# Designing a minibinder against RPABC3

The target was DNA-directed RNA polymerases I, II, and III subunit RPABC3, from Poaceae.

Target sequence: MAEHLFKDKFKVTRLDPDGKKFDKVTRIEATSENEMYMQLDVATEVYAMKLGDTFNMVLALTLNLDGSTDAGYYTQAGRKTLADDYDYIMHGKLYKISEDSTKDSNGNSSTKVEIYASFGGLLMILRGDPSCAAGFQLDQRLFLLIKKP

Starting binder sequence: MRYFMILIIYKVAGGRIFPDPDLVEVFETVDLEAFERKVARARRRGEDYVRKNPGWRYILDTEEEPN

Folding the sequences together gives this model.
Amino acid sequence: MAEHLFKDKFKVTRLDPDGKKFDKVTRIEATSENEMYMQLDVATEVYAMKLGDTFNMVLALTLNLDGSTDAGYYTQAGRKTLADDYDYIMHGKLYKISEDSTKDSNGNSSTKVEIYASFGGLLMILRGDPSCAAGFQLDQRLFLLIKKP
Amino acid sequence: MRYFMILIIYKVAGGRIFPDPDLVEVFETVDLEAFERKVARARRRGEDYVRKNPGWRYILDTEEEPN
Repeated sequence: MAEHLFKDKFKVTRLDPDGKKFDKVTRIEATSENEMYMQLDVATEVYAMKLGDTFNMVLALTLNLDGSTDAGYYTQAGRKTLADDYDYIMHGKLYKISEDSTKDSNGNSSTKVEIYASFGGLLMILRGDPSCAAGFQLDQRLFLLIKKP
Repeated sequence: MRYFMILIIYKVAGGRIFPDPDLVEVFETVDLEAFERKVARARRRGEDYVRKNPGWRYILDTEEEPN
């Protein structure tokens, strides 16, 4: 059973695309070979991200390896969690899902989905094919997990 | 002039970094005196948290931008 809402490998293509706002936090822009696009605010003072870096990213509803929801139980226990395989973990909330449809010259529709989450004010945008949004729901709590290879 | 602040309180455990969404604070204003009070409060909050919680650290960052 897959516990991940989303998993892909990204390559950083730009840093602070809208202009640098903070020295210790960087907005990264990244793309994947699966035609996914993302932006994410990262506390780069403590977790470096540079142009051209690749990283694995997971979005998950729970850190429990069996997929169960048990928010209070494992925070105090020494149990292994999904976080054990990653370097940088944030907990946040999905606050917006939108669709963007376009037509080609033959009248065929092409739809992309954008997923917006906030991790205490550190923002994420994830854009891609509608199939990647199958498990996402508005106001859903989620974990973001990053590991550099 | 617009003023921006971010406070992040986080833990490093086993090589992992845990910014807690309840311990991230972003603030923006055009009012310099309100900004200075907010930054001072955020610094005290970060320092108090780190003192009370071994293994925790904080980042406080500020920026300003013309209107």

Every structure and every effect on binding described here came from a prediction model, so take them as presumably sensible guesses rather than measurements.

## Hydrophobic side chains on strands 1 and 2

Our first candidate carried I8L, on the binder's first strand. It was predicted to bind about as well as the starting design, which remained the reference, meaning the best design so far. Ile8 had only grazed the target's Val25, Ala43 and Leu122. Leucine settled against Leu122, but the binder's Val26 lost contact with target Gly121, so the two changes may have offset each other.

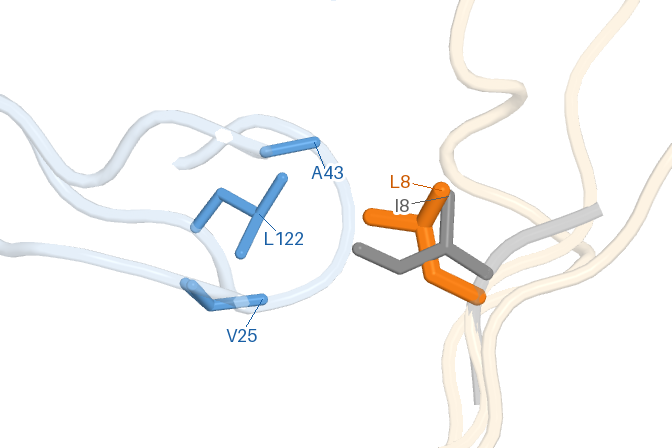
I8L beside target Val25, Ala43 and Leu122, with the old side chain in gray, the new one in orange and the target's residues in blue. In every panel, a dashed line is a polar contact in that particular model; the text follows the consensus of the predictions, so the two can differ.

Next came F18L, on strand 2, which left predicted binding essentially unchanged and was not kept. Phe18 had rested on the target's Ala83 and Ile89, while leucine reached only Ile89. A smaller hydrophobic side chain apparently sufficed here.

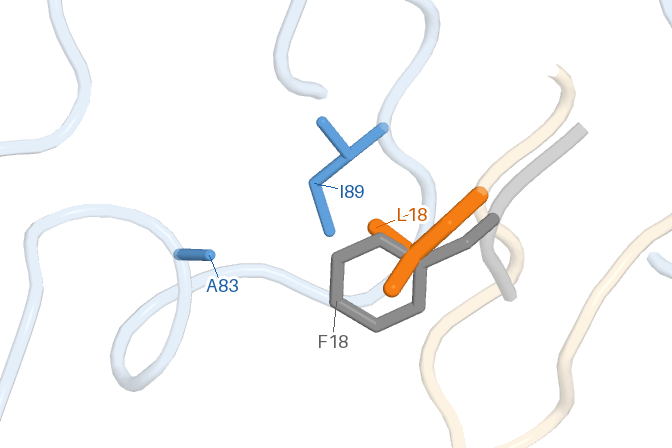
F18L with target Ala83 and Ile89.

Back on strand 1, I6W was predicted to destabilize the complex severely, and Ile6 stayed. Isoleucine had nestled against the target's Phe22 and Val25. With tryptophan, the binder could not be placed reliably. The double ring may have been too bulky, though we had no trustworthy contacts to confirm it.

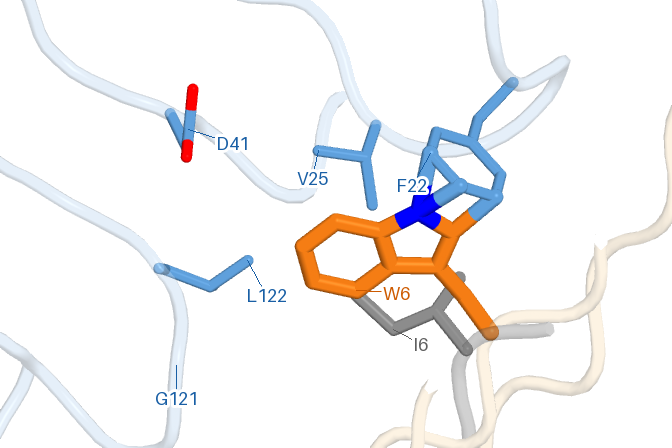
I6W with target Phe22, Val25, Asp41, Gly121 and Leu122.

## The rim of the interface

The mutation T62Y, on strand 4, made little difference to predicted stability, so the reference stood. Thr62 had just brushed the target's Phe22, and tyrosine found no consistent partner. This position seemed to contribute little with either side chain.

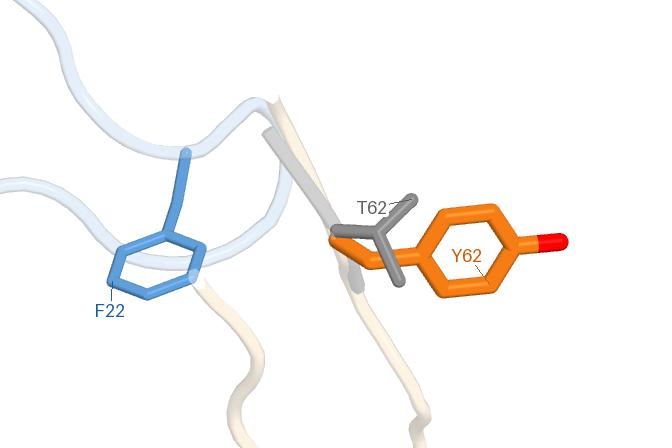
T62Y with target Phe22.

In the loop after strand 2, P21N was predicted neither to boost nor to diminish binding, and was set aside. Proline had leaned on the target's His91, whereas asparagine only skimmed target Gly120. The binder's Asp20 gained a salt bridge to target Arg141 while its Phe18 let go of target Ala83, perhaps an even trade.

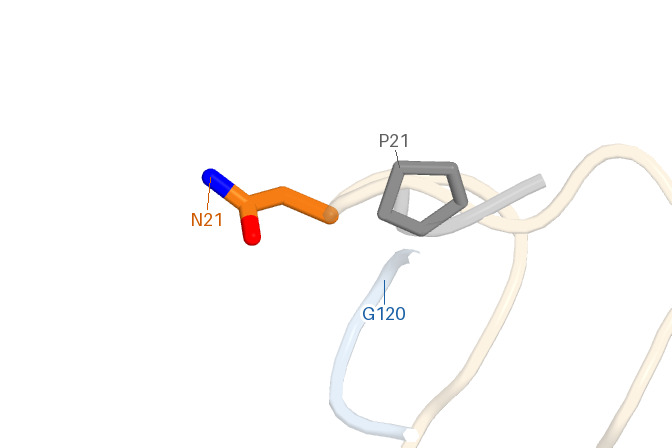
P21N near target Gly120, with the old binder laid onto the new pose.

## The pairing edge of strand 2

With P19Y, predicted binding held level and the reference did not change. Pro19 had touched the target's Met90. Tyrosine added target Ala43 and Tyr88, and its backbone hydrogen-bonded to those of Ile89 and His91. Recall that proline has no amide hydrogen to donate to a neighboring strand. Why these additions brought no net benefit was unclear, although the binder's Arg16 did lose its packing against target Ala83 and Ile89.

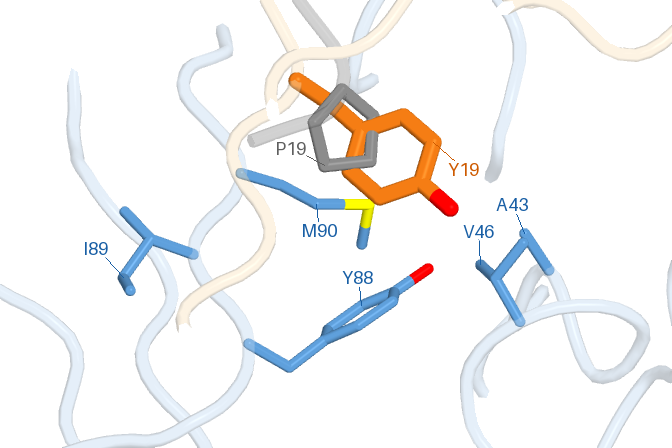
P19Y with target Ala43, Val46, Tyr88, Ile89 and Met90.

The next candidate combined R16Y, P21E and V26T. It was predicted to stabilize the complex and became the reference. Arg16 had lain against the target's Ala83, Asp84 and Ile89, with a salt bridge to Asp84. Tyr16 instead touched target Val46 and paired its backbone with Asp87 and Ile89. Binder position 21 shifted from target His91 to Gly120, and Thr26, on strand 3, gave up valine's contact with target Gly121.

The neighbors moved too. The binder's Ile17 traded target Val46 and Tyr88 for Tyr74 and Ile89, while losing its backbone bond to Ile89, and binder Phe18 reached target Ala43. Strand 2 seemed to have reseated itself, but we could not credit any single mutation.

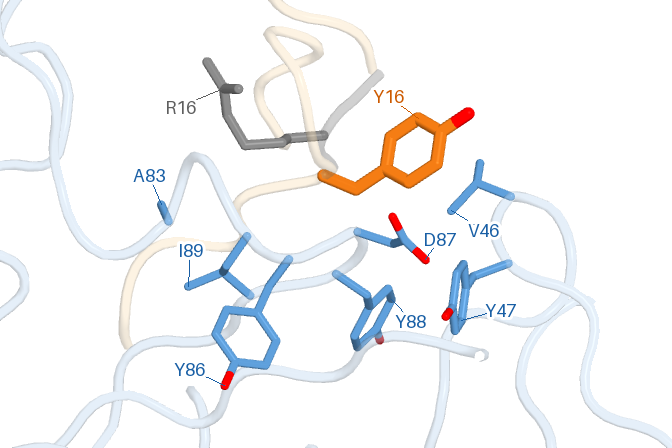
R16Y with target Val46, Tyr47, Ala83, Tyr86, Asp87, Tyr88 and Ile89.

## Around the target's Phe22 loop

On strand 4, E63A was predicted to boost binding, and it was carried forward. Glu63 had contacted the target's Lys21 and Phe22, but its negative charge sat near that of target Asp23. Alanine kept both contacts without the charge, and the binder's Asp61 now packed against Asp23. Relief of repulsion was the likeliest explanation.

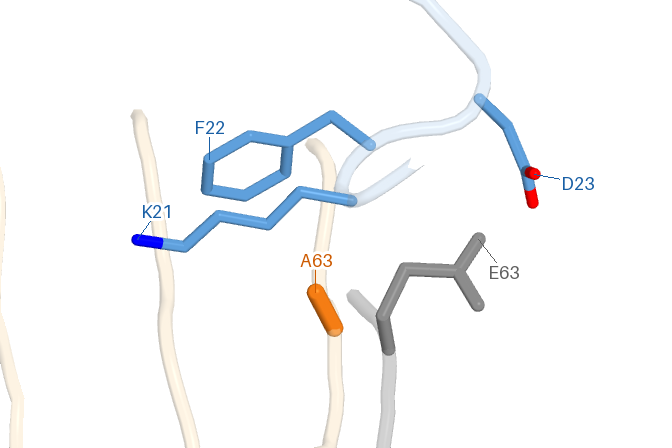
E63A with target Lys21, Phe22 and Asp23.

Then came I6F, which was predicted to diminish binding and was dropped. In this reference, Ile6 touched the target's Phe22 and Leu122. Phenylalanine kept both and added Val25, while the binder's Phe18 and Asp20 picked up target Val46 and Tyr73, respectively. Those extra contacts did not explain the loss. Taken with the tryptophan result, it suggested that an aromatic ring crowded this site.

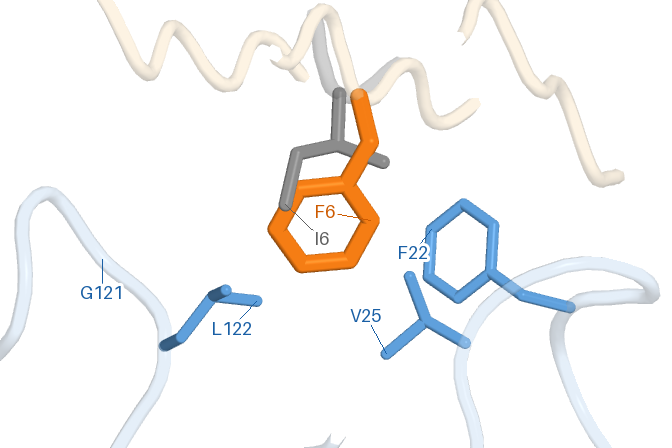
I6F with target Phe22, Val25, Gly121 and Leu122.

V24R, I59Y and E65W arrived together and were predicted to destabilize the complex greatly, so none was retained. On strand 3, Val24 had sat against the target's Gly120. On strand 4, Ile59 had lain along target Lys24 and Glu45, and Glu65 had scarcely reached target Lys21. No dependable arrangement emerged for the mutant. All three side chains grew, making crowding plausible, but the blame could not be assigned.

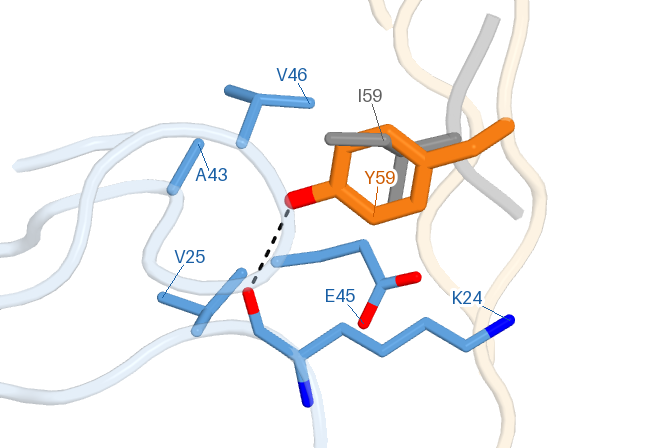
I59Y with target Lys24, Val25, Ala43, Glu45 and Val46.

For F4Y, on strand 1, the predicted effect was neutral, and Phe4 remained. Both rings lay against the target's Lys21 and Phe22, so the added hydroxyl appeared to be tolerated without contributing.

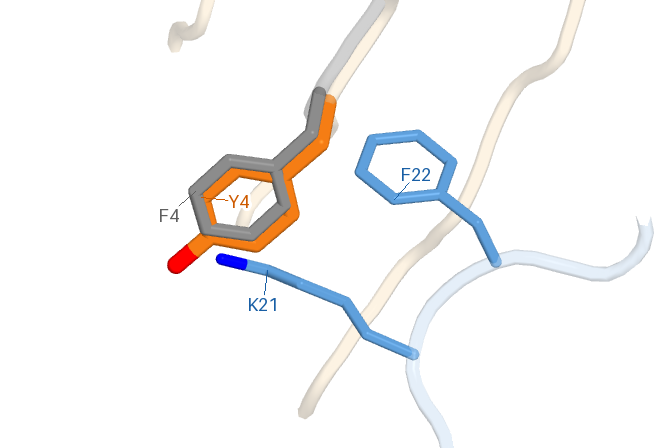
F4Y with target Lys21 and Phe22.

## Along the target's strand from Asp87 to His91

A candidate with I6F, I17V and D20T was predicted to diminish binding, leaving the reference in place. Phe6 added target Val25 and Gly121 to isoleucine's contacts. Where Ile17 had touched target Ile89, valine met Val46 and Tyr88 and made backbone bonds to Asp87 and Ile89. The binder's Tyr16 lost those same bonds and its Val46 contact, packing on Asp87 and Ile89 instead. Thr20 stayed on target His91 but lacked aspartate's salt bridge to Arg141. Since I6F had been unfavorable alone, it could have accounted for the result, and the other two mutations remained unresolved.

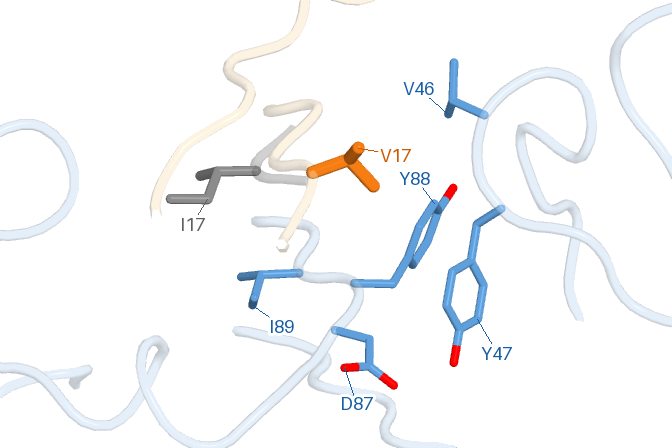
I17V with target Val46, Tyr47, Asp87, Tyr88 and Ile89.

P19I, on strand 2, was predicted to stabilize the complex by a large margin and gave us a new reference. Pro19 had by now been making only a glancing contact with the target's His91. Isoleucine packed against target Tyr88 and Met90 and formed backbone hydrogen bonds with Ile89 and His91. The binder's Tyr16 moved from target Val46 onto Ala83, Asp87 and Ile89, giving up its own backbone bonds.

Remember that tyrosine at position 19 had made the same hydrogen bonds without a predicted gain, so strand pairing was probably only part of the story. Isoleucine's compact, beta-branched side chain favors strands and may have fitted better. The mutations adopted in between may also have mattered.

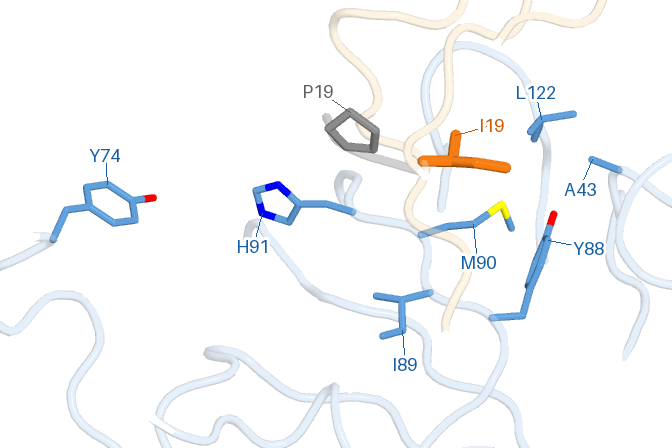
P19I with target Ala43, Tyr74, Tyr88, Ile89, Met90, His91 and Leu122.

## The flanks on strands 4 and 2

With A63S, the complex was predicted to be about as stable as before, and alanine stayed. Serine exchanged packing on the target's Lys21 and Phe22 for a hydrogen bond to the Lys21 backbone. Binder Ile6 gained target Val25, and binder Asp61 lost its packing on target Asp23. That two small, neutral residues performed alike supported the idea that glutamate had been the liability.

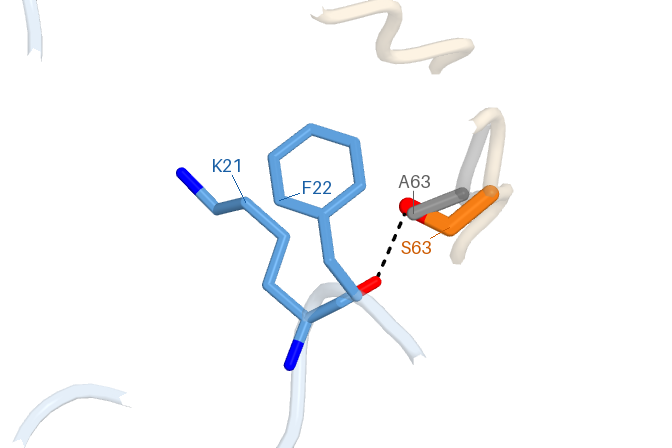
A63S with target Lys21 and Phe22.

Y16H, on strand 2, had no appreciable effect on predicted binding and was not adopted. Histidine preserved tyrosine's contacts with the target's Ala83, Asp87 and Ile89, and both touched and hydrogen-bonded to Tyr73. The binder's Lys11 and Trp56 also reached target Tyr73 and Tyr74, respectively. Engaging these tyrosines seemed to add little.

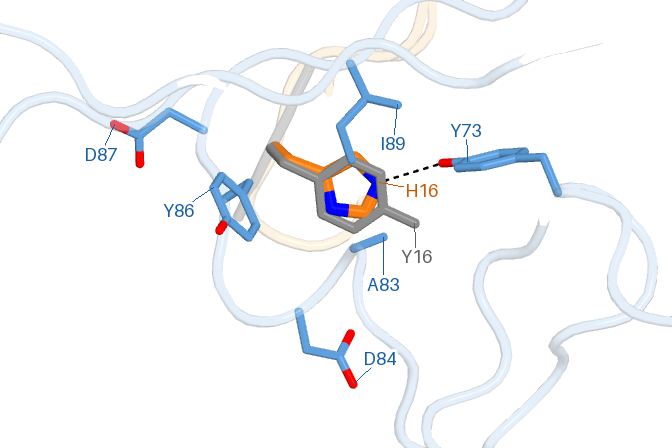
Y16H with target Tyr73, Ala83, Asp84, Tyr86, Asp87 and Ile89.

Another candidate joined D20N, V24M and D61R. It was predicted to diminish binding sharply and was discarded. Asp20 had hydrogen-bonded to the target's His91, and Val24 had covered target Gly120. Asp61 had fitted against target Phe22, Asp23 and Lys24, hydrogen-bonding to the backbone of the latter two despite the like charge on Asp23. The mutant had no reliable docked structure. Arginine's side chain cannot accept hydrogen bonds as aspartate's does, which offered one possible cause, but no candidate tested D61R alone.

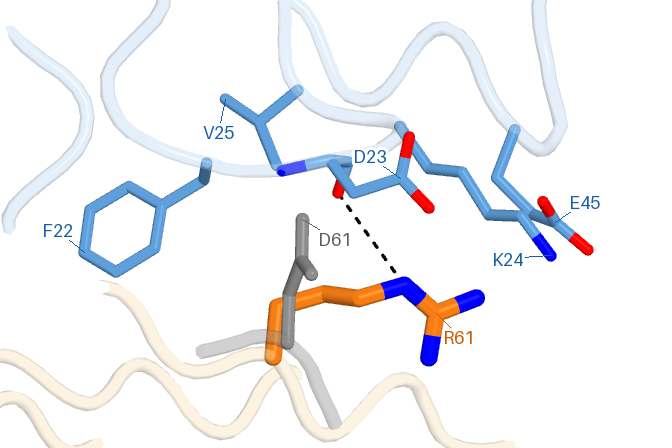
D61R with target Phe22, Asp23, Lys24, Val25 and Glu45.

I59Q, on strand 4, was predicted to leave binding much as it was, so the reference held. Ile59 had packed against the target's Lys24 and Glu45. Glutamine kept only Lys24 but hydrogen-bonded to its backbone, perhaps making up for the lost packing.

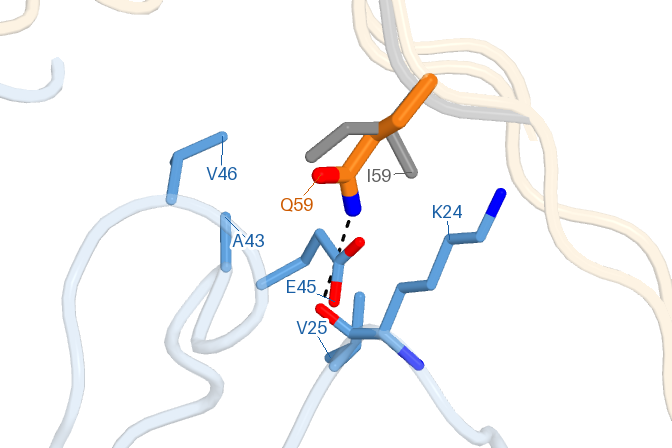
I59Q with target Lys24, Val25, Ala43, Glu45 and Val46.

## The whole interface

The best design overall carried R16Y, P19I, P21E, V26T and E63A, which together were predicted to boost binding greatly over the start.

Final binder sequence: MRYFMILIIYKVAGGYIFIDEDLVETFETVDLEAFERKVARARRRGEDYVRKNPGWRYILDTAEEPN

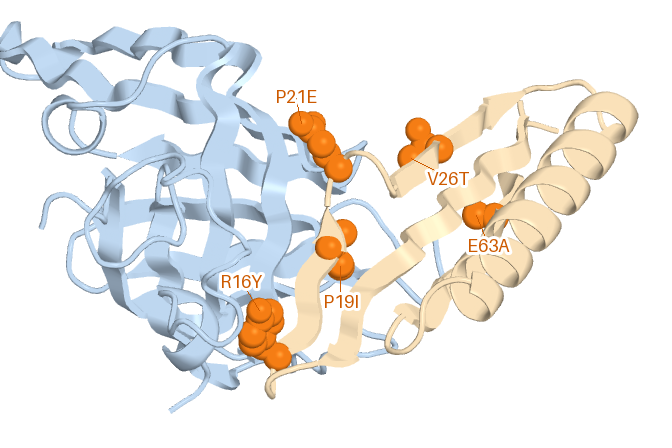
The whole final complex, with the target in pale blue, the binder in pale orange and the side chains that differ from the start as orange spheres.

So what did this target want? Above all, the predictions favored a second binder strand paired backbone to backbone with the target's Asp87, Ile89 and His91, through binder Ile17, Ile19 and Glu21. Isoleucine at position 19, against target Tyr88 and Met90, was the clearest gain. Nearby, position 16 accepted tyrosine or histidine, and position 18 phenylalanine or leucine. Glu21 formed a salt bridge with target Arg141, although its value was never isolated.

Around the target's loop from Lys21 to Lys24, the predictions favored isoleucine at binder position 6 and a small, neutral residue at 63. Either aromatic ring tried at position 4 served, as did isoleucine or glutamine at 59, while the binder's Leu60 and Asp61 held the loop through hydrogen bonds.

They argued against aromatic bulk at position 6, proline at 19 and a negative charge at 63. They also counseled caution with the binder's Val24 and Asp61, which were replaced only in combinations predicted to destabilize the complex severely.